# Minibinder variants against UPF0358 protein DOS76_00235

The target is UPF0358 protein DOS76_00235 from Staphylococcus.

Target sequence: MSTKSNFESVAYDQLHKDADRILQLIKVQIDNLTLPQCALYEEVLDTQMYGLQKEVDFAVNIGLVNSEDGKQLMLSLEKELSKLHEANTNVSK

Starting binder: MSEEEREELEELYKAIIRKAKSLPGGDRFFEGIEKYLKEREDEDIEEVIEDLRSFLRLIEAIAKAQ

Structure prediction before any mutation:
């Protein structure tokens, strides 16, 4: 039985890099909550999340990334997005 | 669909096929792309182009690591 292939390790690393890019956008928004929020910024984040989900789904479908790893990657990013939603709610008090 | 978008889609597909042929086990990429395209017949062309760009990045990263 072969071990996890180099393809799988490299594919996951690429997905993680793509997720990190979105994470940085989320962190920038959290760090700048007192600035006027742009509706385009929220839509940009939603579009980026959707695109990443499609990329993860493709990698899982062709066996490059197991389903649990793909799920955990997306969940970690969704948790960070939830922090942004909570931060926006607290500012609007 | 514009002629420019159709040309870009074709170039992306060709690039993916070219990279997949350079890899052992590249058939999984062919099958995955065909499944994706079948499931996305109604998808907006700009979204399909962006998706194919991301798939190409995955394949290129794997090829570079070889």
């Amino acid at each position: 039985m072969s071990t996890k292939s180099n393809f799988e390790s490299v594919a996951y690393d690429q997905l993680h890099k793509d997720a990190d890019r979105i994470l940085q956008l989320i962190k920038v928004q959290i760090d700048n909550l007192t600035l006027p929020q742009c509706a385009l910024y929220e839509e940009v984040l939603d579009t980026q999340m959707y695109g990443l989900q499609k990329e993860v789904d493709f990698a899982v479908n062709i066996g490059l990334v197991n389903s649990e790893d793909g799920k955990q990657l997306m969940l970690s990013l969704e948790k960070e997005l939830s922090k942004l939603h909570e931060a926006n709610t607290n500012v609007s008090k | 669909m514009s002629e420019e978008e159709r040309e870009e889609l074709e170039e992306l597909y060709k690039a993916i096929i070219r990279k997949a042929k350079s890899l052992p086990g590249g058939d999984r990429f062919f099958e995955g792309i065909e499944k994706y395209l079948k499931e996305r017949e109604d998808e907006d062309i700009e979204e399909v182009i962006e998706d194919l760009r991301s798939f190409l990045r995955l394949i290129e990263a794997i090829a570079k690591a070889q």

All structures and binding outcomes here are computed predictions, not experimental measurements.

## Binder helices 2 and 3 around the target's Phe58

A quick pass on I33G+L58F predicts that it hurts binding badly. In the starting binder, Ile33 in helix 2 and Leu58 in helix 3 both rest against the target's Phe58, and Leu58 also reaches the target's Ala11 and Gln14. The variant has no reliable docked position. Glycine removes a hydrophobic side chain and phenylalanine may crowd the site, so either could be responsible.

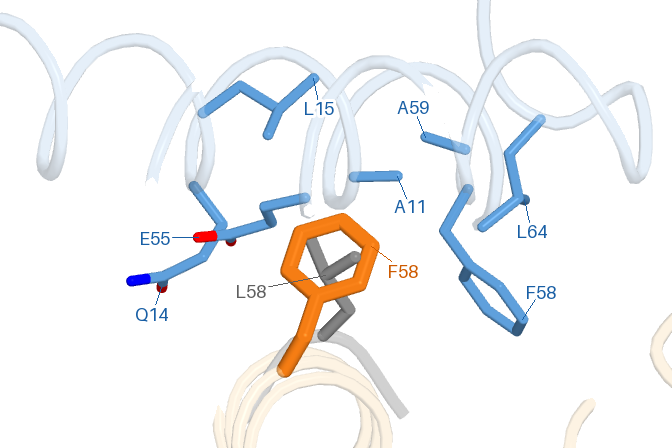
L58F near the target's Ala11, Gln14 and Phe58, with the old side chain gray, the new one orange and target residues blue. Dashes in these pictures mark polar contacts in a single prediction; some don't hold up in repeat predictions, and the text doesn't count them.

The K35L+I62L pair boosts predicted affinity and becomes the current lead. Binder position 35 only grazes the target's Asn61 with either side chain. Leu62 in helix 3 keeps isoleucine's contacts with the target's Phe7, Val10 and Leu64 and adds Ala11, although the binder's Arg57 loses its salt bridge to the target's Glu55. Leucine's shape may fit this hydrophobic patch better, but the two changes are not tested separately.

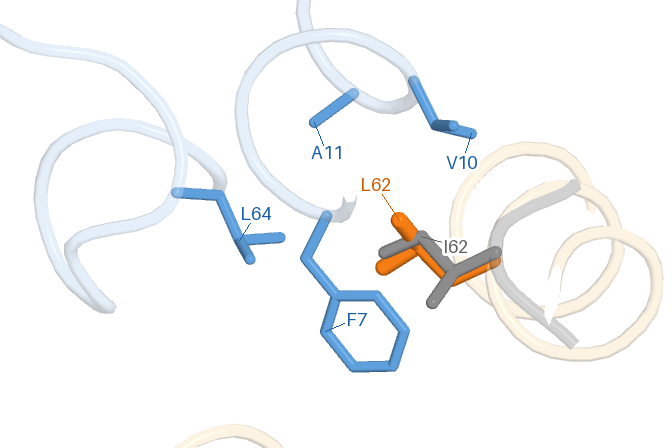
I62L beside the target's Phe7, Val10, Ala11 and Leu64.

There is reason to expect that L23M+R40Q+F55L makes binding much weaker. In the current lead, the loop residue Leu23 touches the target's Phe7, Arg40 sits near the like-charged target Lys54, and Phe55 lies against the target's Glu55 and Phe58. No convincing complex emerges. Easing a charge repulsion sounds helpful, but altering the two hydrophobic side chains may cost more.

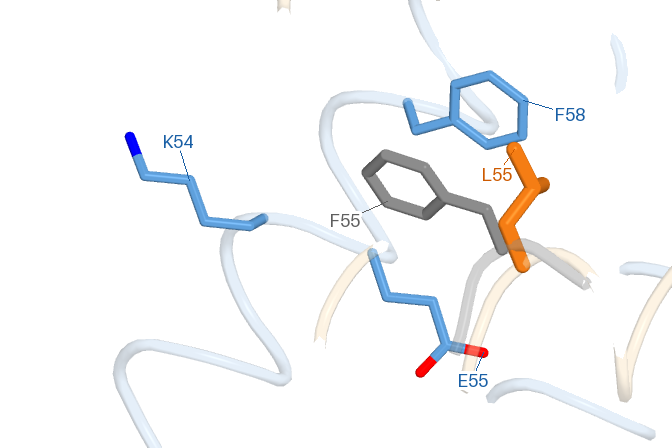
F55L, with the variant overlaid on the earlier design's pose, near the target's Lys54, Glu55 and Phe58.

At first look, G32A+E47K seems to hurt predicted binding. The binder's Gly32 skims the target's Phe58 and Ile62, whereas Ala32 presses on Phe58. Binder position 47, in helix 3, goes from brushing the target's Tyr50 to having no stable contact. Other contacts come and go without clearly explaining the drop.

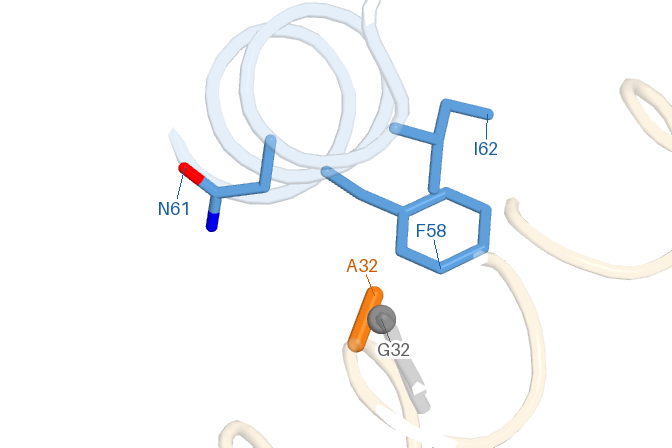
G32A next to the target's Phe58, Asn61 and Ile62.

The Y36F change severely compromises predicted affinity. The binder's Tyr36, in helix 2, has no lasting contact with the target, while Phe36 leans on the target's Lys54. Only a hydroxyl is removed, and the contacts don't account for so large a loss.

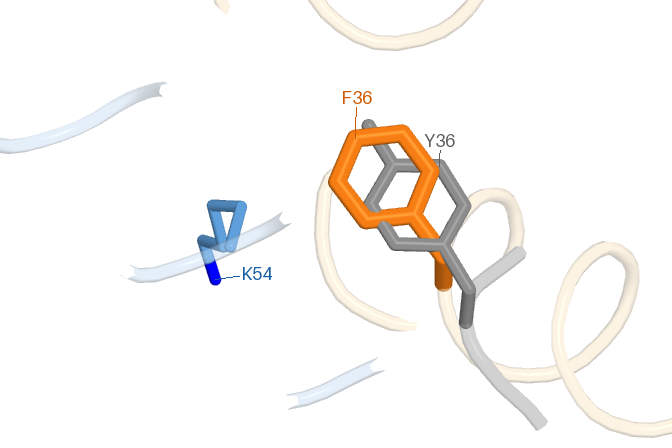
Y36F beside the target's Lys54.

## Helix 3 and the residues flanking it

We can expect E50A to make binding neither stronger nor weaker, and the current lead keeps Glu50. Neither side chain at this helix 3 position holds a contact with the target in this design, which fits the neutral result.

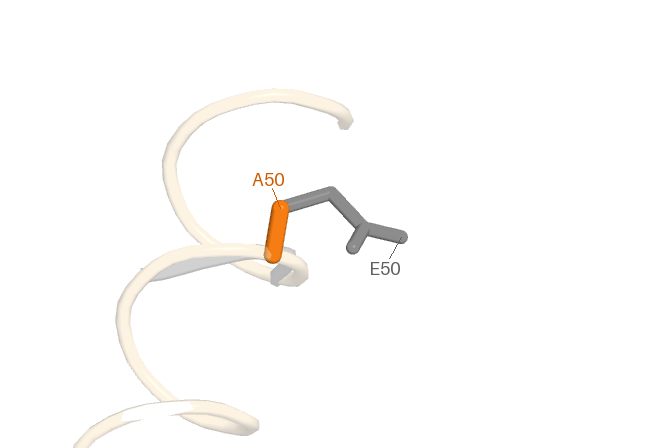
E50A, with no target residue close enough to be drawn.

A quick pass on R57K points to a large loss in predicted binding. The binder's Arg57 forms a salt bridge with the target's Asp18 while sitting close to the target's Arg21. Lys57 loses the bridge but stays near that positive charge. Arginine's longer reach and broad guanidinium group probably matter here, since keeping the charge is not enough.

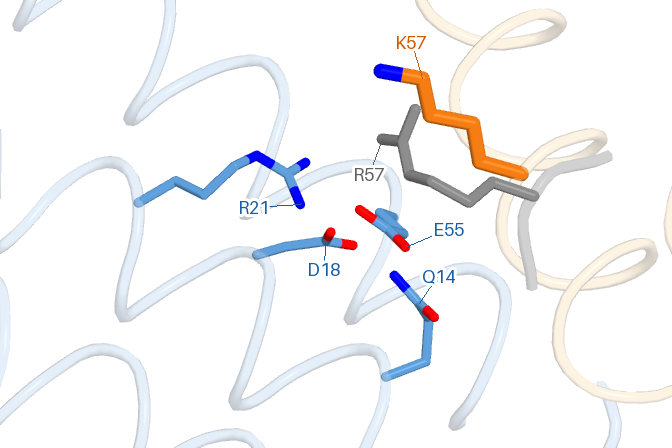
R57K among the target's Gln14, Asp18, Arg21 and Glu55.

The R57W+L62I pair sharply reduces modelled affinity, leaving no dependable binding pose. Tryptophan cannot replace the binder's salt bridge to the target's Asp18, and isoleucine undoes the earlier change facing the target's Phe7 and Val10. The starting binder docks with Ile62, so losing Arg57 is the likelier culprit.

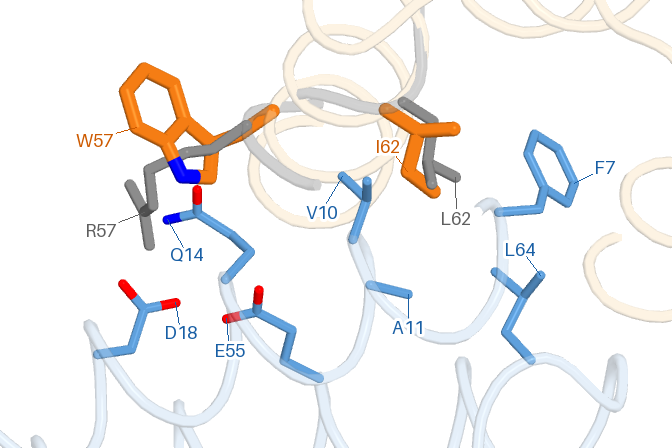
L62I and R57W near the target's Phe7, Val10, Ala11, Asp18 and Leu64.

There is reason to expect weaker binding from P24R+L62V+A65L. The binder's Pro24 sits against the target's Phe7, which Arg24 hardly reaches. Val62 keeps Phe7 but gives up the target's Val10, Ala11 and Leu64. The binder's Leu65 extends alanine's contact with Val10 to the target's Asn6 and Phe7. Extra bulk near the helix end apparently fails to make up for the thinner packing elsewhere.

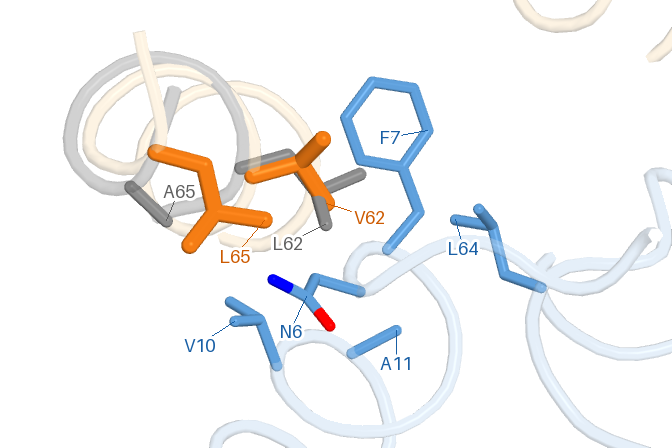
L62V and A65L against the target's Asn6, Phe7, Val10, Ala11 and Leu64.

On a quick look, I33S is predicted to hurt binding greatly. The binder's Ile33 covers part of the target's Phe58, and with a small polar serine there the model finds no trustworthy pose. This change stands alone and echoes the glycine variant, suggesting that the position needs hydrophobic bulk, whether for the target contact or for the binder's own fold.

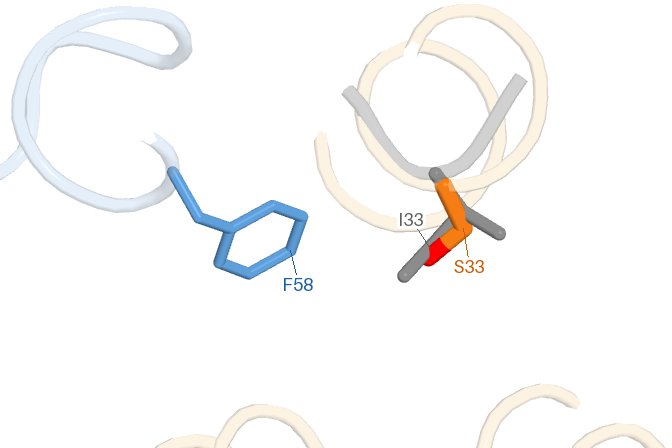
I33S next to the target's Phe58.

The F55W+R57T pair heavily compromises predicted affinity, and docking again becomes uncertain. A larger ring may not fit where the binder's Phe55 meets the target's Glu55 and Phe58, and threonine cannot form a salt bridge with the target's Asp18. Since R57K is so costly by itself, this variant says little about the tryptophan.

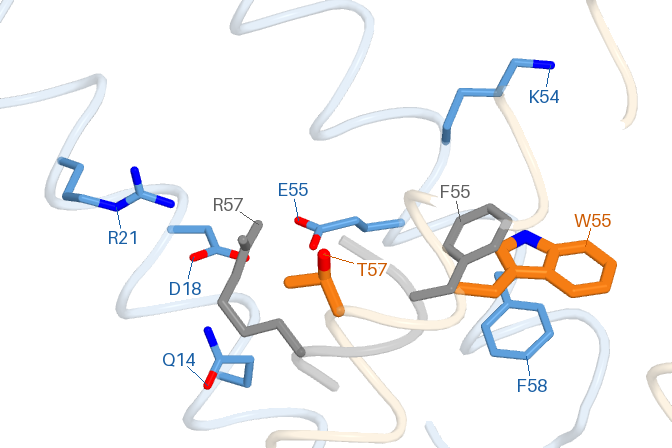
F55W and R57T near the target's Asp18, Arg21, Lys54, Glu55 and Phe58.

## Helix 2 and the start of helix 3

R28E+D51M can be expected to weaken binding. The binder's Arg28 lies on the target's Ile62, while Glu28 has no lasting contact. The binder's Phe29 also comes off the target's Leu64, and its Leu62 off the target's Ala11. Met51 touches the target's Lys54 just as Asp51 does. The lost contacts cluster around Arg28's end of the interface, which makes R28E the stronger suspect.

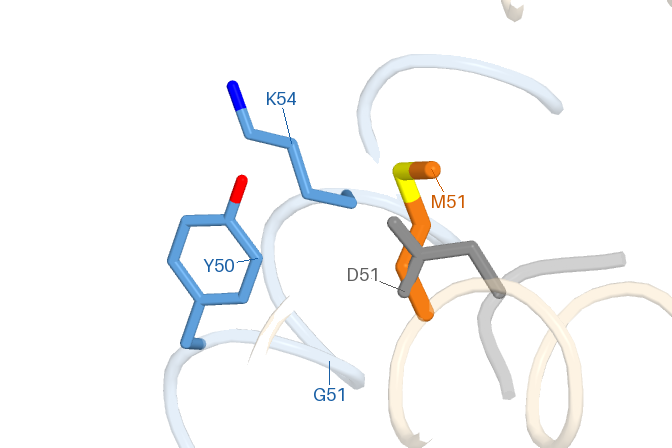
D51M beside the target's Tyr50, Gly51 and Lys54.

A quick pass on G32D predicts much poorer binding. The binder shifts, so that Asp32 meets the target's Val44 and Thr47, away from the Phe58 and Ile62 that glycine skims. Its Arg28, Phe55 and Ala61 all lose contacts. Together with the alanine variant, this suggests little room for a side chain here, least of all a charged one facing a hydrophobic surface.

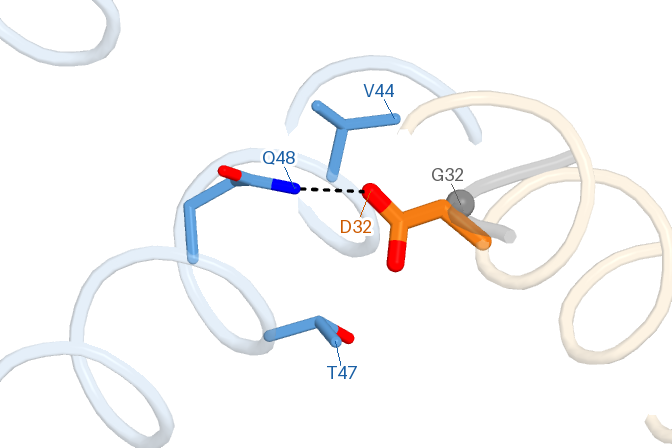
G32D, with the old binder overlaid on the new pose, near the target's Val44, Thr47 and Gln48.

The E47K+D51M pair raises predicted affinity and becomes the current lead. Where the binder's Glu47 only brushes the target's Tyr50, Lys47 forms a salt bridge with the target's Asp46 and lies along Thr47 and Tyr50. Met51 stays on the target's Lys54, which the binder's Phe55 now joins, and the binder's Glu50 settles against the target's Thr47 and Gln48.

Lysine offers a complementary charge and methionine a flexible nonpolar surface, which may together seat this end of helix 3. Each also appears in a weaker variant with a different partner, so either those partners mask a benefit or these two changes need each other.

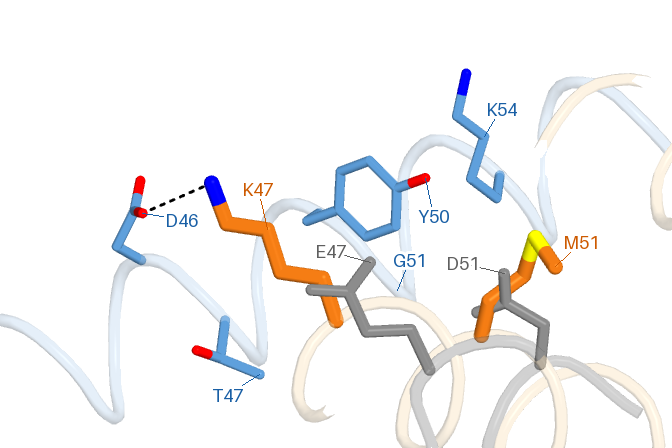
E47K and D51M against the target's Asp46, Thr47, Tyr50, Gly51 and Lys54.

There is reason to expect that E46D+K47F+L62K weakens binding considerably. The binder's Asp46 loses glutamate's faint touch on the target's Thr47. Phe47 lies against the target's Thr47, Tyr50 and Gly51 but forfeits the salt bridge. Lys62 lets go of the target's Val10 and puts a charge beside its Phe7 and Leu64. The missing bridge and the misplaced charge are both plausible causes.

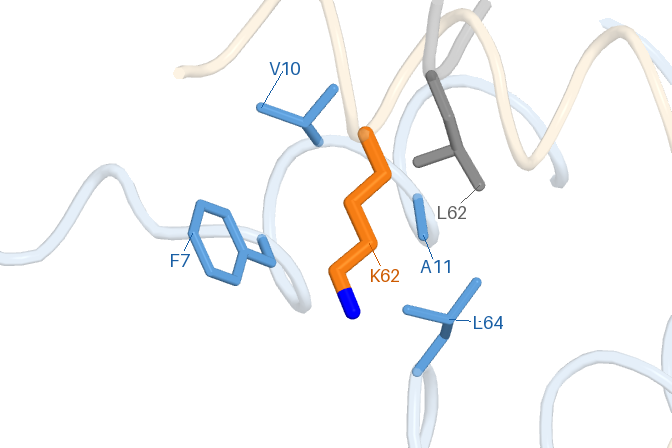
L62K among the target's Phe7, Val10, Ala11 and Leu64.

## The edges of the interface

At first pass, F29Y+F30V+A65S seems to help predicted binding, and it becomes the current lead. In helix 2, Tyr29 keeps phenylalanine's contact with the target's Ile62 and trades the target's Leu64 for Phe7. Binder position 30 has no stable target contact either way. Ser65, like alanine, touches the target's Val10 and hydrogen bonds to the target's Asn6, but the bond no longer relies on the backbone. The repositioned ring or the serine hydroxyl could help, though neither is isolated.

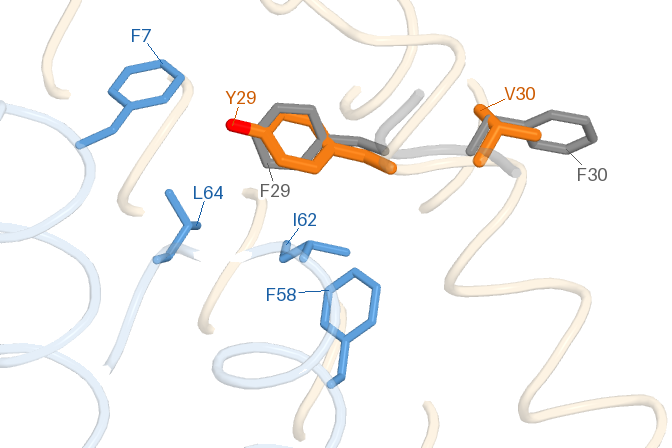
F29Y and F30V near the target's Phe7, Phe58, Ile62 and Leu64.

The E50V+Q66M pair compromises predicted affinity. The binder's Glu50 reaches the target's Thr47 and Gln48, while the shorter Val50 keeps only Thr47. The terminal Met66 touches the target's Phe7 as glutamine does. Position 50 tolerates alanine in the earlier design, where it makes no contact, so it may matter only now that this end of the helix is engaged.

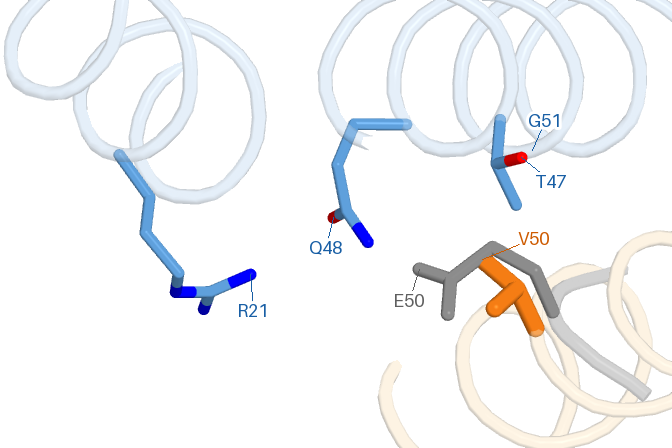
E50V near the target's Arg21, Thr47, Gln48 and Gly51.

Made on the current lead, Y36F is expected to strengthen binding, and it is carried forward. Here the binder's Tyr36 hydrogen bonds to the backbone of the target's Asp57 and rests on Asp57 and Phe58. Phe36 gives up that bond, keeps the packing and adds the target's Lys54 and Asn61, while the binder's Tyr29 picks up the target's Leu64.

The same change is strongly unfavorable earlier, when position 36 has little hold on the target. The intervening changes may bring the ring close enough for broader packing to outweigh the hydroxyl.

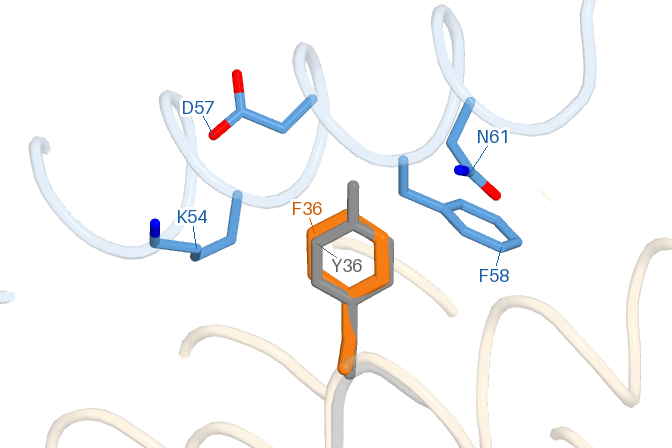
Y36F against the target's Lys54, Asp57, Phe58 and Asn61.

## What the target wants from a binder

The best design overall combines F29Y+F30V+K35L+Y36F+E47K+D51M+I62L+A65S. It has a confidently modelled interface and is predicted to bind far better than the starting binder.

Final binder: MSEEEREELEELYKAIIRKAKSLPGGDRYVEGIELFLKEREDEDIEKVIEMLRSFLRLIEALAKSQ

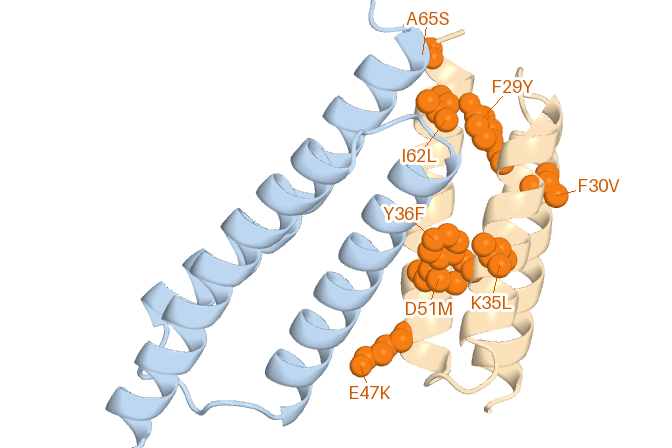
The whole final complex, with the target pale blue, the binder pale orange and side chains that differ from the start as orange spheres.

The predictions favor hydrophobic cover over two neighboring patches. The target's Phe58 is met by the binder's Ile33, Phe55 and Leu58, with the clearest evidence for keeping bulk at 33. Phe36 joins them, but is favored only alongside the other retained changes. The patch formed by the target's Phe7, Val10, Ile62 and Leu64 is covered by the binder's Leu23, Pro24, Arg28, Tyr29 and Leu62.

Around these patches, the predictions favor well-placed polar groups: the binder's Arg57 for the target's Asp18, Lys47 for the target's Asp46 with Met51 alongside, Glu50 reaching the target's Thr47 and Gln48, and Ser65 for the target's Asn6. Of these, only Arg57 is supported by a single-change comparison.

The predictions argue against replacing the binder's Arg57, even with lysine, shrinking Ile33, or adding a side chain at Gly32. Variants with a short or charged residue at binder position 62, or an acid at 28, also fare worse, though always in company with other changes.